# Recognition of the Mini-circle protein by a helical minibinder

The target was the Mini-circle protein from Actinomycetes: MSTMTNTGTDTREKEVLLSALEGTRRHVLTALEGLTDEQLRQPKLPSGWHALGLVQHLTLSDERYWFRCVMGGESTDYFPEGPNAEWQVDPEEPAADVIRRYQEECRRSDELIAATSLDAPPKAPDPTWAEWNMSYPDLRSVIMHVITETAAHAGHMDATRELIDGHQWVVL

The starting design was a 67-residue minibinder: GRKLSELTFEEKQEILKQFKELISETGKIKLVVDILSKRFDVEKKDLRELLVQNVDGIPFIFRFFRN

Modelled complex:
Amino acid sequence: MSTMTNTGTDTREKEVLLSALEGTRRHVLTALEGLTDEQLRQPKLPSGWHALGLVQHLTLSDERYWFRCVMGGESTDYFPEGPNAEWQVDPEEPAADVIRRYQEECRRSDELIAATSLDAPPKAPDPTWAEWNMSYPDLRSVIMHVITETAAHAGHMDATRELIDGHQWVVL
Amino acid sequence: GRKLSELTFEEKQEILKQFKELISETGKIKLVVDILSKRFDVEKKDLRELLVQNVDGIPFIFRFFRN
Repeated sequence: MSTMTNTGTDTREKEVLLSALEGTRRHVLTALEGLTDEQLRQPKLPSGWHALGLVQHLTLSDERYWFRCVMGGESTDYFPEGPNAEWQVDPEEPAADVIRRYQEECRRSDELIAATSLDAPPKAPDPTWAEWNMSYPDLRSVIMHVITETAAHAGHMDATRELIDGHQWVVL
Repeated sequence: GRKLSELTFEEKQEILKQFKELISETGKIKLVVDILSKRFDVEKKDLRELLVQNVDGIPFIFRFFRN
């Protein structure tokens, strides 16, 4: 039984992965600080998405889908249907509530990650992944996927923020 | 059917543009892959590879559009 040794290595690797994931999430949230509800809903690119929609996309399609649903086995019946539906924020819902839901989902993700081995397979894998040559065999691979998605979207948020009010993420 | 390596940049961009349009209209990813595979004379597995490499949310989109 080498579970304890693997757990020790697993703990260090998990700490590194969680640090990276938290760093990308913080980047997204920092890029939004100080913007008004109206600014957060203002599309700045021809593709039509806005900052608040990007936060909702990260909440549903990255944090909830991959951790609560794929790894955790929870149903996706409550997800909005249709193309780009997760990007469409209810115009009557305050921006603060959308952002709070992202933060809550991130906390739920952290709880699942803390309780789950990096080698654990998904409870609800998608049977079509193999047809498309995609593989997400364990929690480790799922965390890496969410890190890369969130980091790319943090960059998108930086660009949108600069278009809104000129504030820049500083690159030295 | 052609392989992914036989497609020009312009052809890839047009395929991706039409993918966005067709998936929005139909919501049926298998149908869209079949249409585009025939329209551009590209092997389906190569078309899937192009889509995976260039479209965010393919693993997620299957759950919502598999009919």

On the target, the site comprised a hydrophobic patch around Trp132 and Met134, an aromatic surface including Tyr65 and Phe79, and polar residues such as His57, Glu86 and His153. The binder faced it with helices 2 to 4. All structures and binding outcomes here were computed, not measured. Each candidate introduced mutations into the best binder so far, called the parent sequence.

## 1. V33W and R48K

Binder Val33 and Arg48 both lay against target Trp132, and Arg48 formed a salt bridge with target Glu131. The V33W and R48K changes seemed to hurt predicted binding. No reliable complex emerged, so crowding by the new tryptophan remained only a possibility.

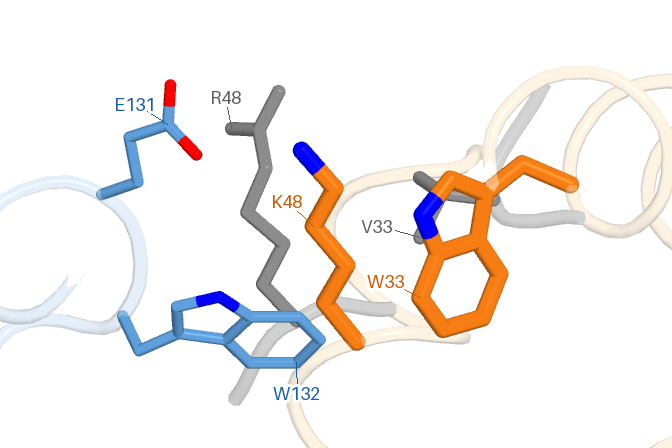
V33W and R48K near target Glu131 and Trp132, with old side chains gray, new ones orange and target residues blue. Here and below, any dashes link polar atoms that lie close in one sampled model; the text follows the consensus of the predictions, so the two can differ.

## 2. R48K and R63K

R48K was next paired with R63K, in helix 4, where Arg63 rested on target Tyr65 and Thr76. In essence, the pair left predicted binding where it was. Lys48 kept target Trp132 but lost the salt bridge, while Lys63 only grazed the surface, suggesting that neither arginine was essential.

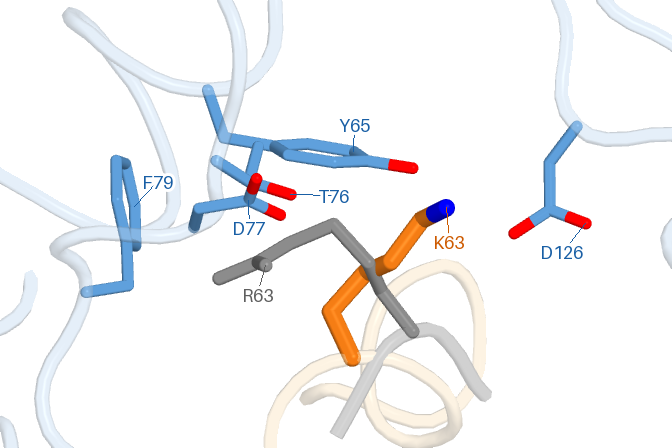
R63K near target Tyr65, Thr76 and Asp126.

## 3. F62I and R63P

In helix 4, Phe62 touched target Thr128, Trp132 and Met134, and Arg63 touched target Tyr65 and Thr76. Once F62I and R63P were introduced, the modelled interaction persisted much as before. Ile62 retained only target Trp132 and Pro63 made little contact, so the lost packing appeared dispensable.

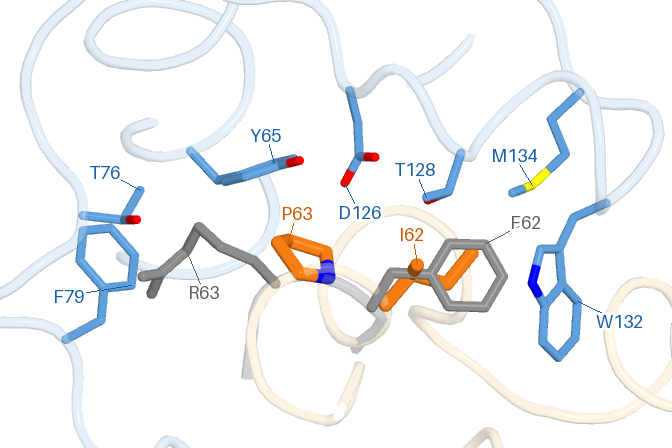
F62I and R63P near target Tyr65, Thr128 and Trp132.

## 4. R63A and F65L

R63A shortened the side chain lying on target Tyr65 and Thr76, while F65L replaced a ring resting on target Gly82 and Pro83. These changes seemed to help predicted binding, and the candidate became the parent sequence. Both smaller residues kept those partners, although binder Val52 lost target Met134. Alanine and leucine may have stabilized helix 4, but their contributions could not be separated.

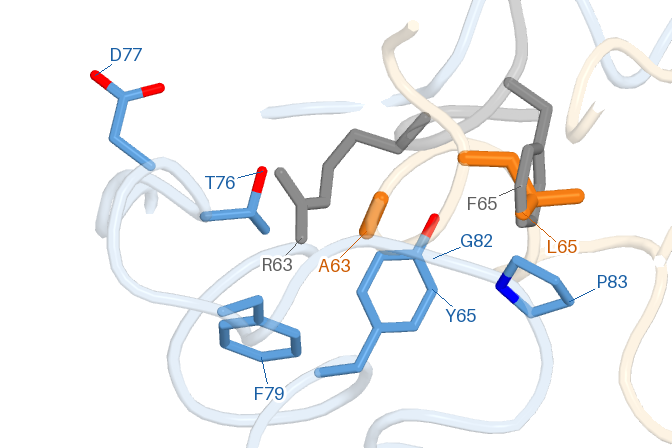
R63A and F65L near target Tyr65, Thr76, Gly82 and Pro83.

## 5. P59W and A63V

Early in helix 4, Pro59 nestled against target Trp66, Met134 and Tyr136, its backbone hydrogen-bonded to target Tyr65 and Trp129. Binder Ala63 touched target Tyr65 and Thr76. Together, P59W and A63V pushed predicted binding downward, leaving no dependable bound structure. Tryptophan may have been too large, or β-branched valine poorly suited to the helix.

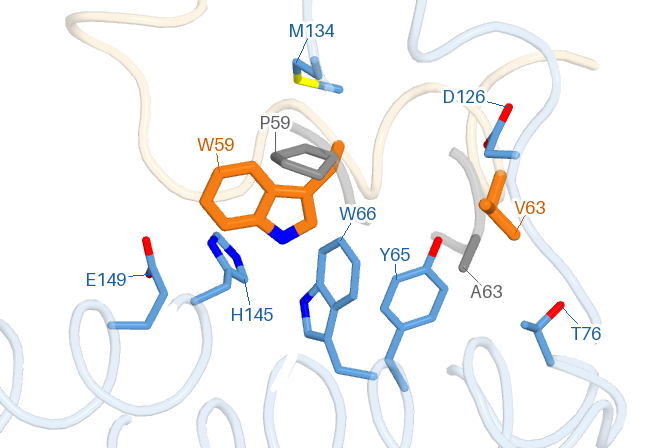
P59W and A63V near target Tyr65, Trp66 and Met134.

## 6. V33I and V52I

Val33 in helix 2 and Val52 in helix 3 both touched target Trp132. Once V33I and V52I were introduced, the predicted interaction weakened, and the binder could not be placed with confidence. The packing around that indole may have had little room for extra carbons.

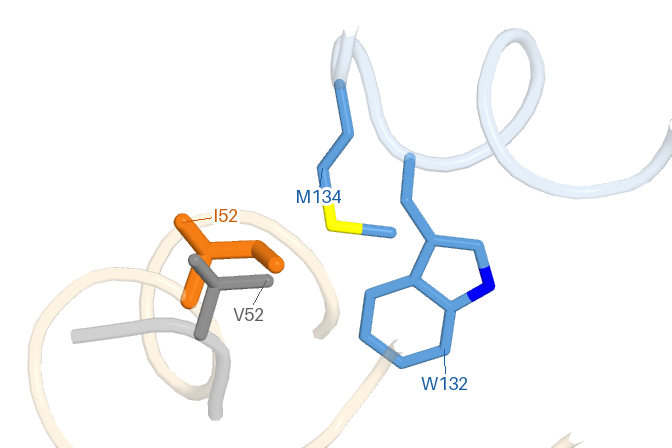
V52I near target Trp132 and Met134.

## 7. I23V and R66A

Ile23 in helix 1 brushed target Pro83. In the parent model, Arg66 in the binder's tail hydrogen-bonded to the backbone of target Thr76, Asp77 and Phe79 and paired with target Glu81. The I23V and R66A changes appeared to hurt computed binding. Val23 remained marginal and Ala66 made no lasting contact, so loss of the arginine's polar bonds was the likelier cause.

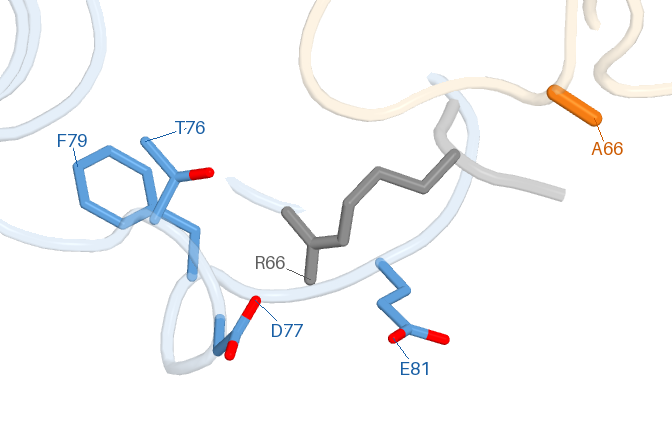
R66A near target Thr76, Asp77, Phe79 and Glu81.

## 8. F62I and F64K

Binder Phe62 touched target Thr128 and Trp132. Binder Phe64 lay against target Ser61, Phe79, Pro80 and Glu86, with a backbone hydrogen bond to Gly82. Overall, F62I and F64K pushed predicted binding upward, and both entered the parent sequence.

Ile62 kept target Trp132, while Lys64 formed a salt bridge with target Glu86 and hydrogen bonds to the backbone of Gly82 and Pro83. Since F62I had appeared in a neutral pair, the gain plausibly came from placing a positive charge among these oxygens.

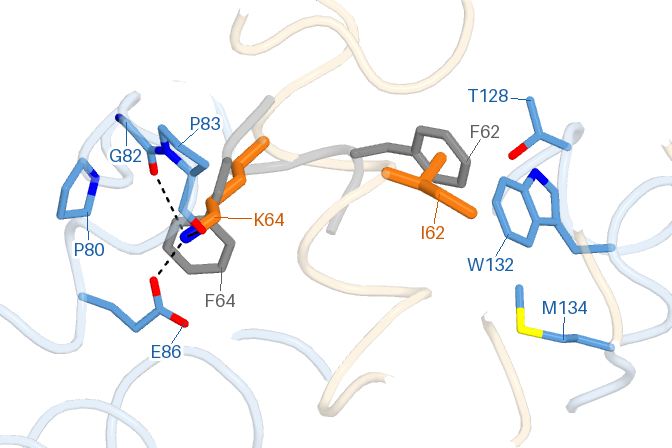
F62I and F64K near target Gly82, Pro83, Glu86 and Trp132.

## 9. R48G and A63M

Binder Arg48 engaged target Glu131 and Trp132, and binder Ala63 touched target Tyr65. With R48G and A63M in place, the predicted interaction held about steady, and neither was retained. Gly48 gave up the salt bridge, whereas Met63 spread across target Tyr65, Thr76 and Phe79. The effects may have been small or may have cancelled.

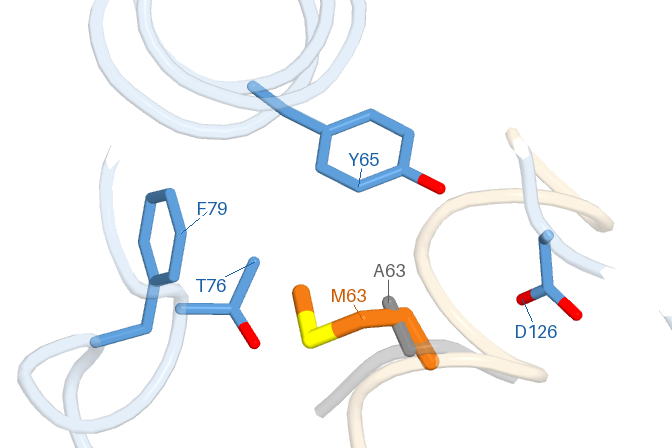
A63M near target Tyr65, Thr76 and Phe79.

## 10. D56L and K64E

Asp56, in the loop before helix 4, hydrogen-bonded to target His57 and His153 despite lying near acidic Glu149. Binder Lys64 paired with target Glu86. The D56L and K64E changes seemed to hurt predicted binding. Leu56 touched target Glu149, Ala152 and His153 without those hydrogen bonds, and Glu64 brought a like charge near target Glu86. Either loss of polar complementarity could have been responsible.

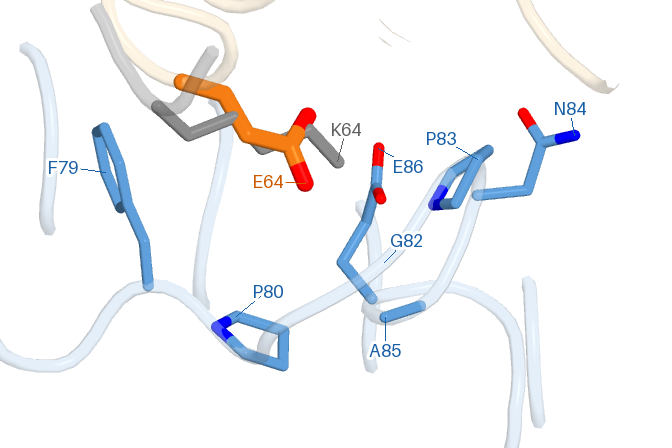
K64E near target Phe79 and Glu86.

## 11. L51W and V52I

Leu51 and Val52, neighbours in helix 3, both leaned on target Trp132. L51W and V52I drove predicted binding sharply downward. Both replacements still touched that ring, and Ile52 reached target Met134, but binder Val33 lost target Trp132 and binder Lys64 lost target Pro83. Added bulk probably disturbed the seating of the binder.

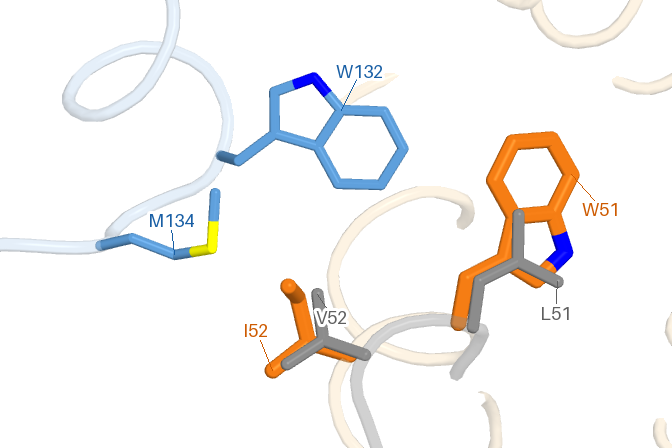
L51W and V52I near target Trp132 and Met134.

## 12. F60Y and L65Y

Binder Phe60 sat among target Leu60, Ser61, Tyr65, Phe79 and Glu86, while binder Leu65 touched target Pro83. Once F60Y and L65Y were introduced, the modelled interaction strengthened, and both joined the parent sequence.

Tyr60 preserved most of the ring's packing and added a hydrogen bond to target Glu86. Binder Tyr65 only skimmed the surface, and binder Ala63 and Lys64 gained contact with target Phe79. The new hydrogen bond offered a plausible explanation, although neither mutation was tested alone.

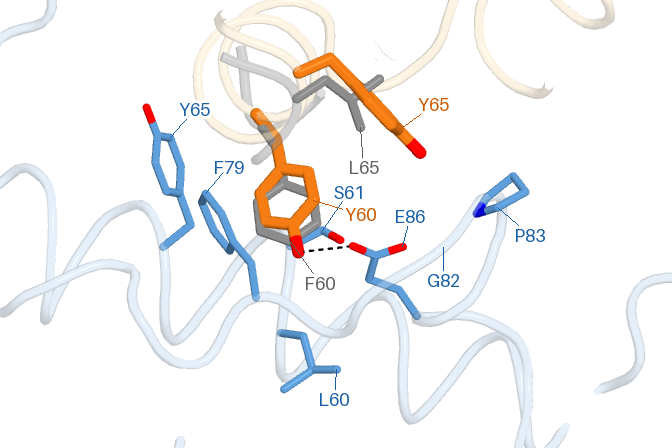
F60Y and L65Y near target Tyr65, Phe79, Pro83 and Glu86.

## 13. G57K and I62N

Gly57 in the binder's loop scarcely reached target Glu149, and binder Ile62 rested on target Trp132. The G57K and I62N changes seemed to hurt predicted binding severely. Lys57 bonded to target Asn84 and Glu86, while binder Tyr60 lost its packing against that glutamate. Asn62 set a polar amide against target Trp132. Competition for the glutamate and poorer hydrophobic cover may both have contributed.

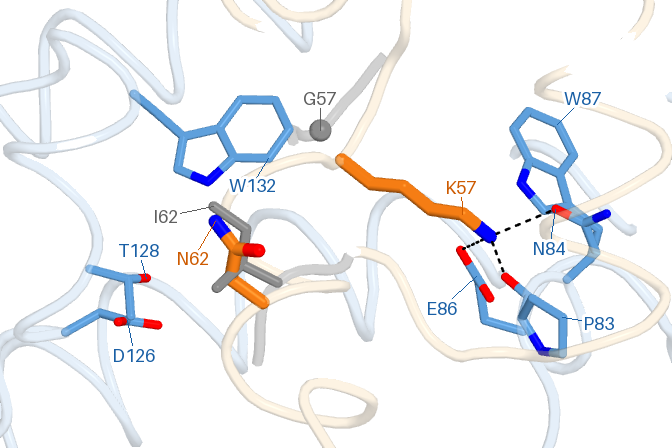
G57K and I62N near target Asn84, Glu86 and Trp132.

## 14. D46S and D56S

Asp46 in helix 3 had no stable target partner, whereas binder Asp56 bonded to target His57 and His153. Together, D46S and D56S pushed computed binding downward. Ser46 remained disengaged, and Ser56 only brushed target Glu149 and His153. As in candidate 10, the histidine bonds seemed worth the nearby charge repulsion.

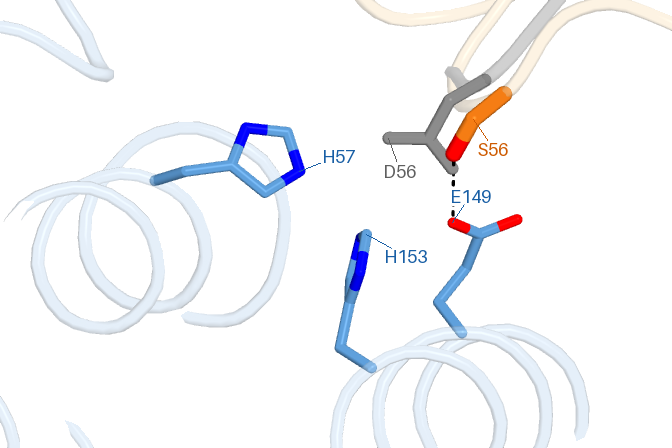
D56S near target His57, Glu149 and His153.

## 15. P59Y and R66Y

Binder Pro59 fitted against target Trp66, Met134 and Tyr136, and binder Arg66 now paired with target Asp126. Once P59Y and R66Y were introduced, the predicted interaction weakened greatly. Tyr59 hydrogen-bonded to target Asp62 and His145, and Tyr66 to target Glu131. These bonds apparently could not offset the altered packing, the lost salt bridge and the broken hydrogen bond between binder Tyr60 and target Glu86.

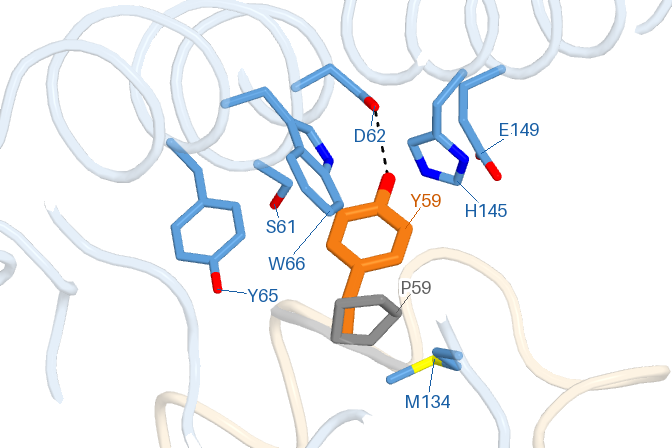
P59Y near target Asp62, Trp66, Met134 and His145.

## 16. A63F and K64L

Binder Ala63 touched target Tyr65 and Phe79, while binder Lys64 bonded to target Glu86 and the backbone of Pro80 and Gly82. The A63F and K64L changes appeared to damage predicted binding badly. Phe63 kept alanine's partners, but Leu64 merely grazed target Phe79, and binder Tyr60 lost its hydrogen bond. Collapse of the polar network around target Glu86 was the likely reason.

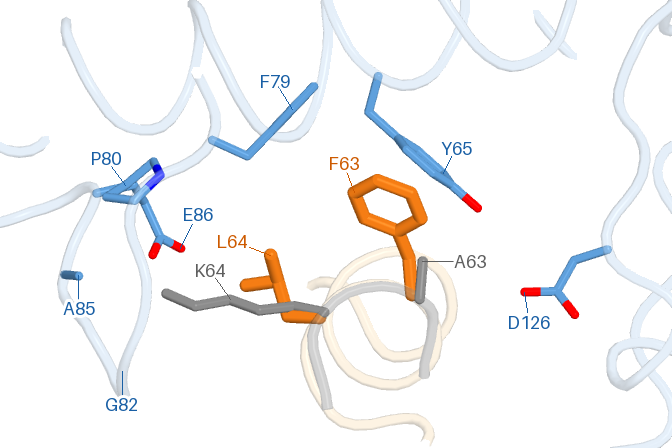
A63F and K64L near target Tyr65, Phe79 and Glu86.

## 17. G57R and Y60K

Binder Gly57 lay lightly against target Glu149, and binder Tyr60 engaged target Ser61, Tyr65, Phe79 and Glu86. G57R and Y60K sent predicted binding steeply downward. Arg57 formed salt bridges with target Asp62 and Glu149, and Lys60 with target Glu86, yet binder Ala63 and Lys64 both lost target Phe79. The new charge pairs probably could not replace the fit afforded by a compact loop and an aromatic ring.

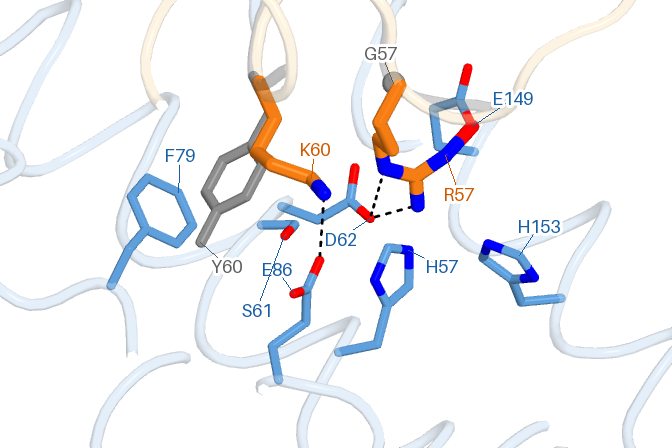
G57R and Y60K near target Asp62, Phe79, Glu86 and Glu149.

## The final design

Candidate 12 was the best overall, with a confidently modelled interface and a predicted ranking far above the start. Relative to that design, it carried F60Y, F62I, R63A, F64K and F65Y.

Its sequence was: GRKLSELTFEEKQEILKQFKELISETGKIKLVVDILSKRFDVEKKDLRELLVQNVDGIPYIIAKYRN

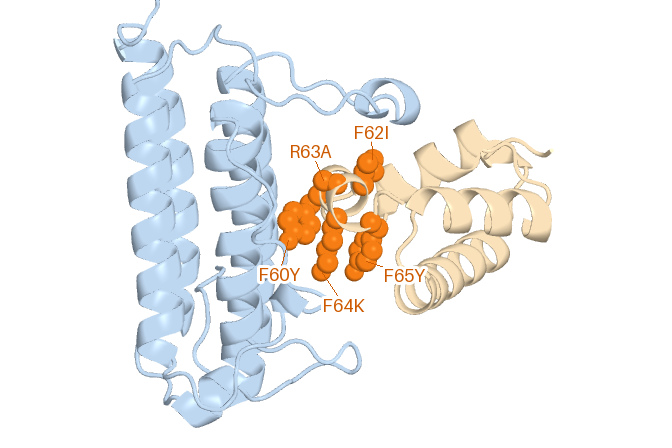
The final complex, with the target pale blue, the binder pale orange and side chains that differ from the start as orange spheres.

## What the target asked of a binder

The predictions favored an aliphatic cradle for target Trp132, built from binder Ile29, Val33, Leu51, Val52, Ile58 and Ile62, with compact Pro59 against target Trp66, Met134 and Tyr136. They also favored specific polar partners: binder Tyr60 and Lys64 at target Glu86, binder Asp56 at target His57 and His153, and binder Arg66 within reach of an acidic residue. Binder positions 48 and 63 were more permissive, and position 65 ended at the fringe of the interface.

Because mutations came in pairs, these preferences remained inferences. The models disfavored candidates that enlarged binder positions 33, 51, 52 or 59, replaced Gly57 with a long cation, made position 62 polar, removed the ring at 60, or gave up the charges of Asp56, Lys64 or Arg66. Extra hydrogen bonds and salt bridges did not rescue predicted binding when the existing fit was disturbed.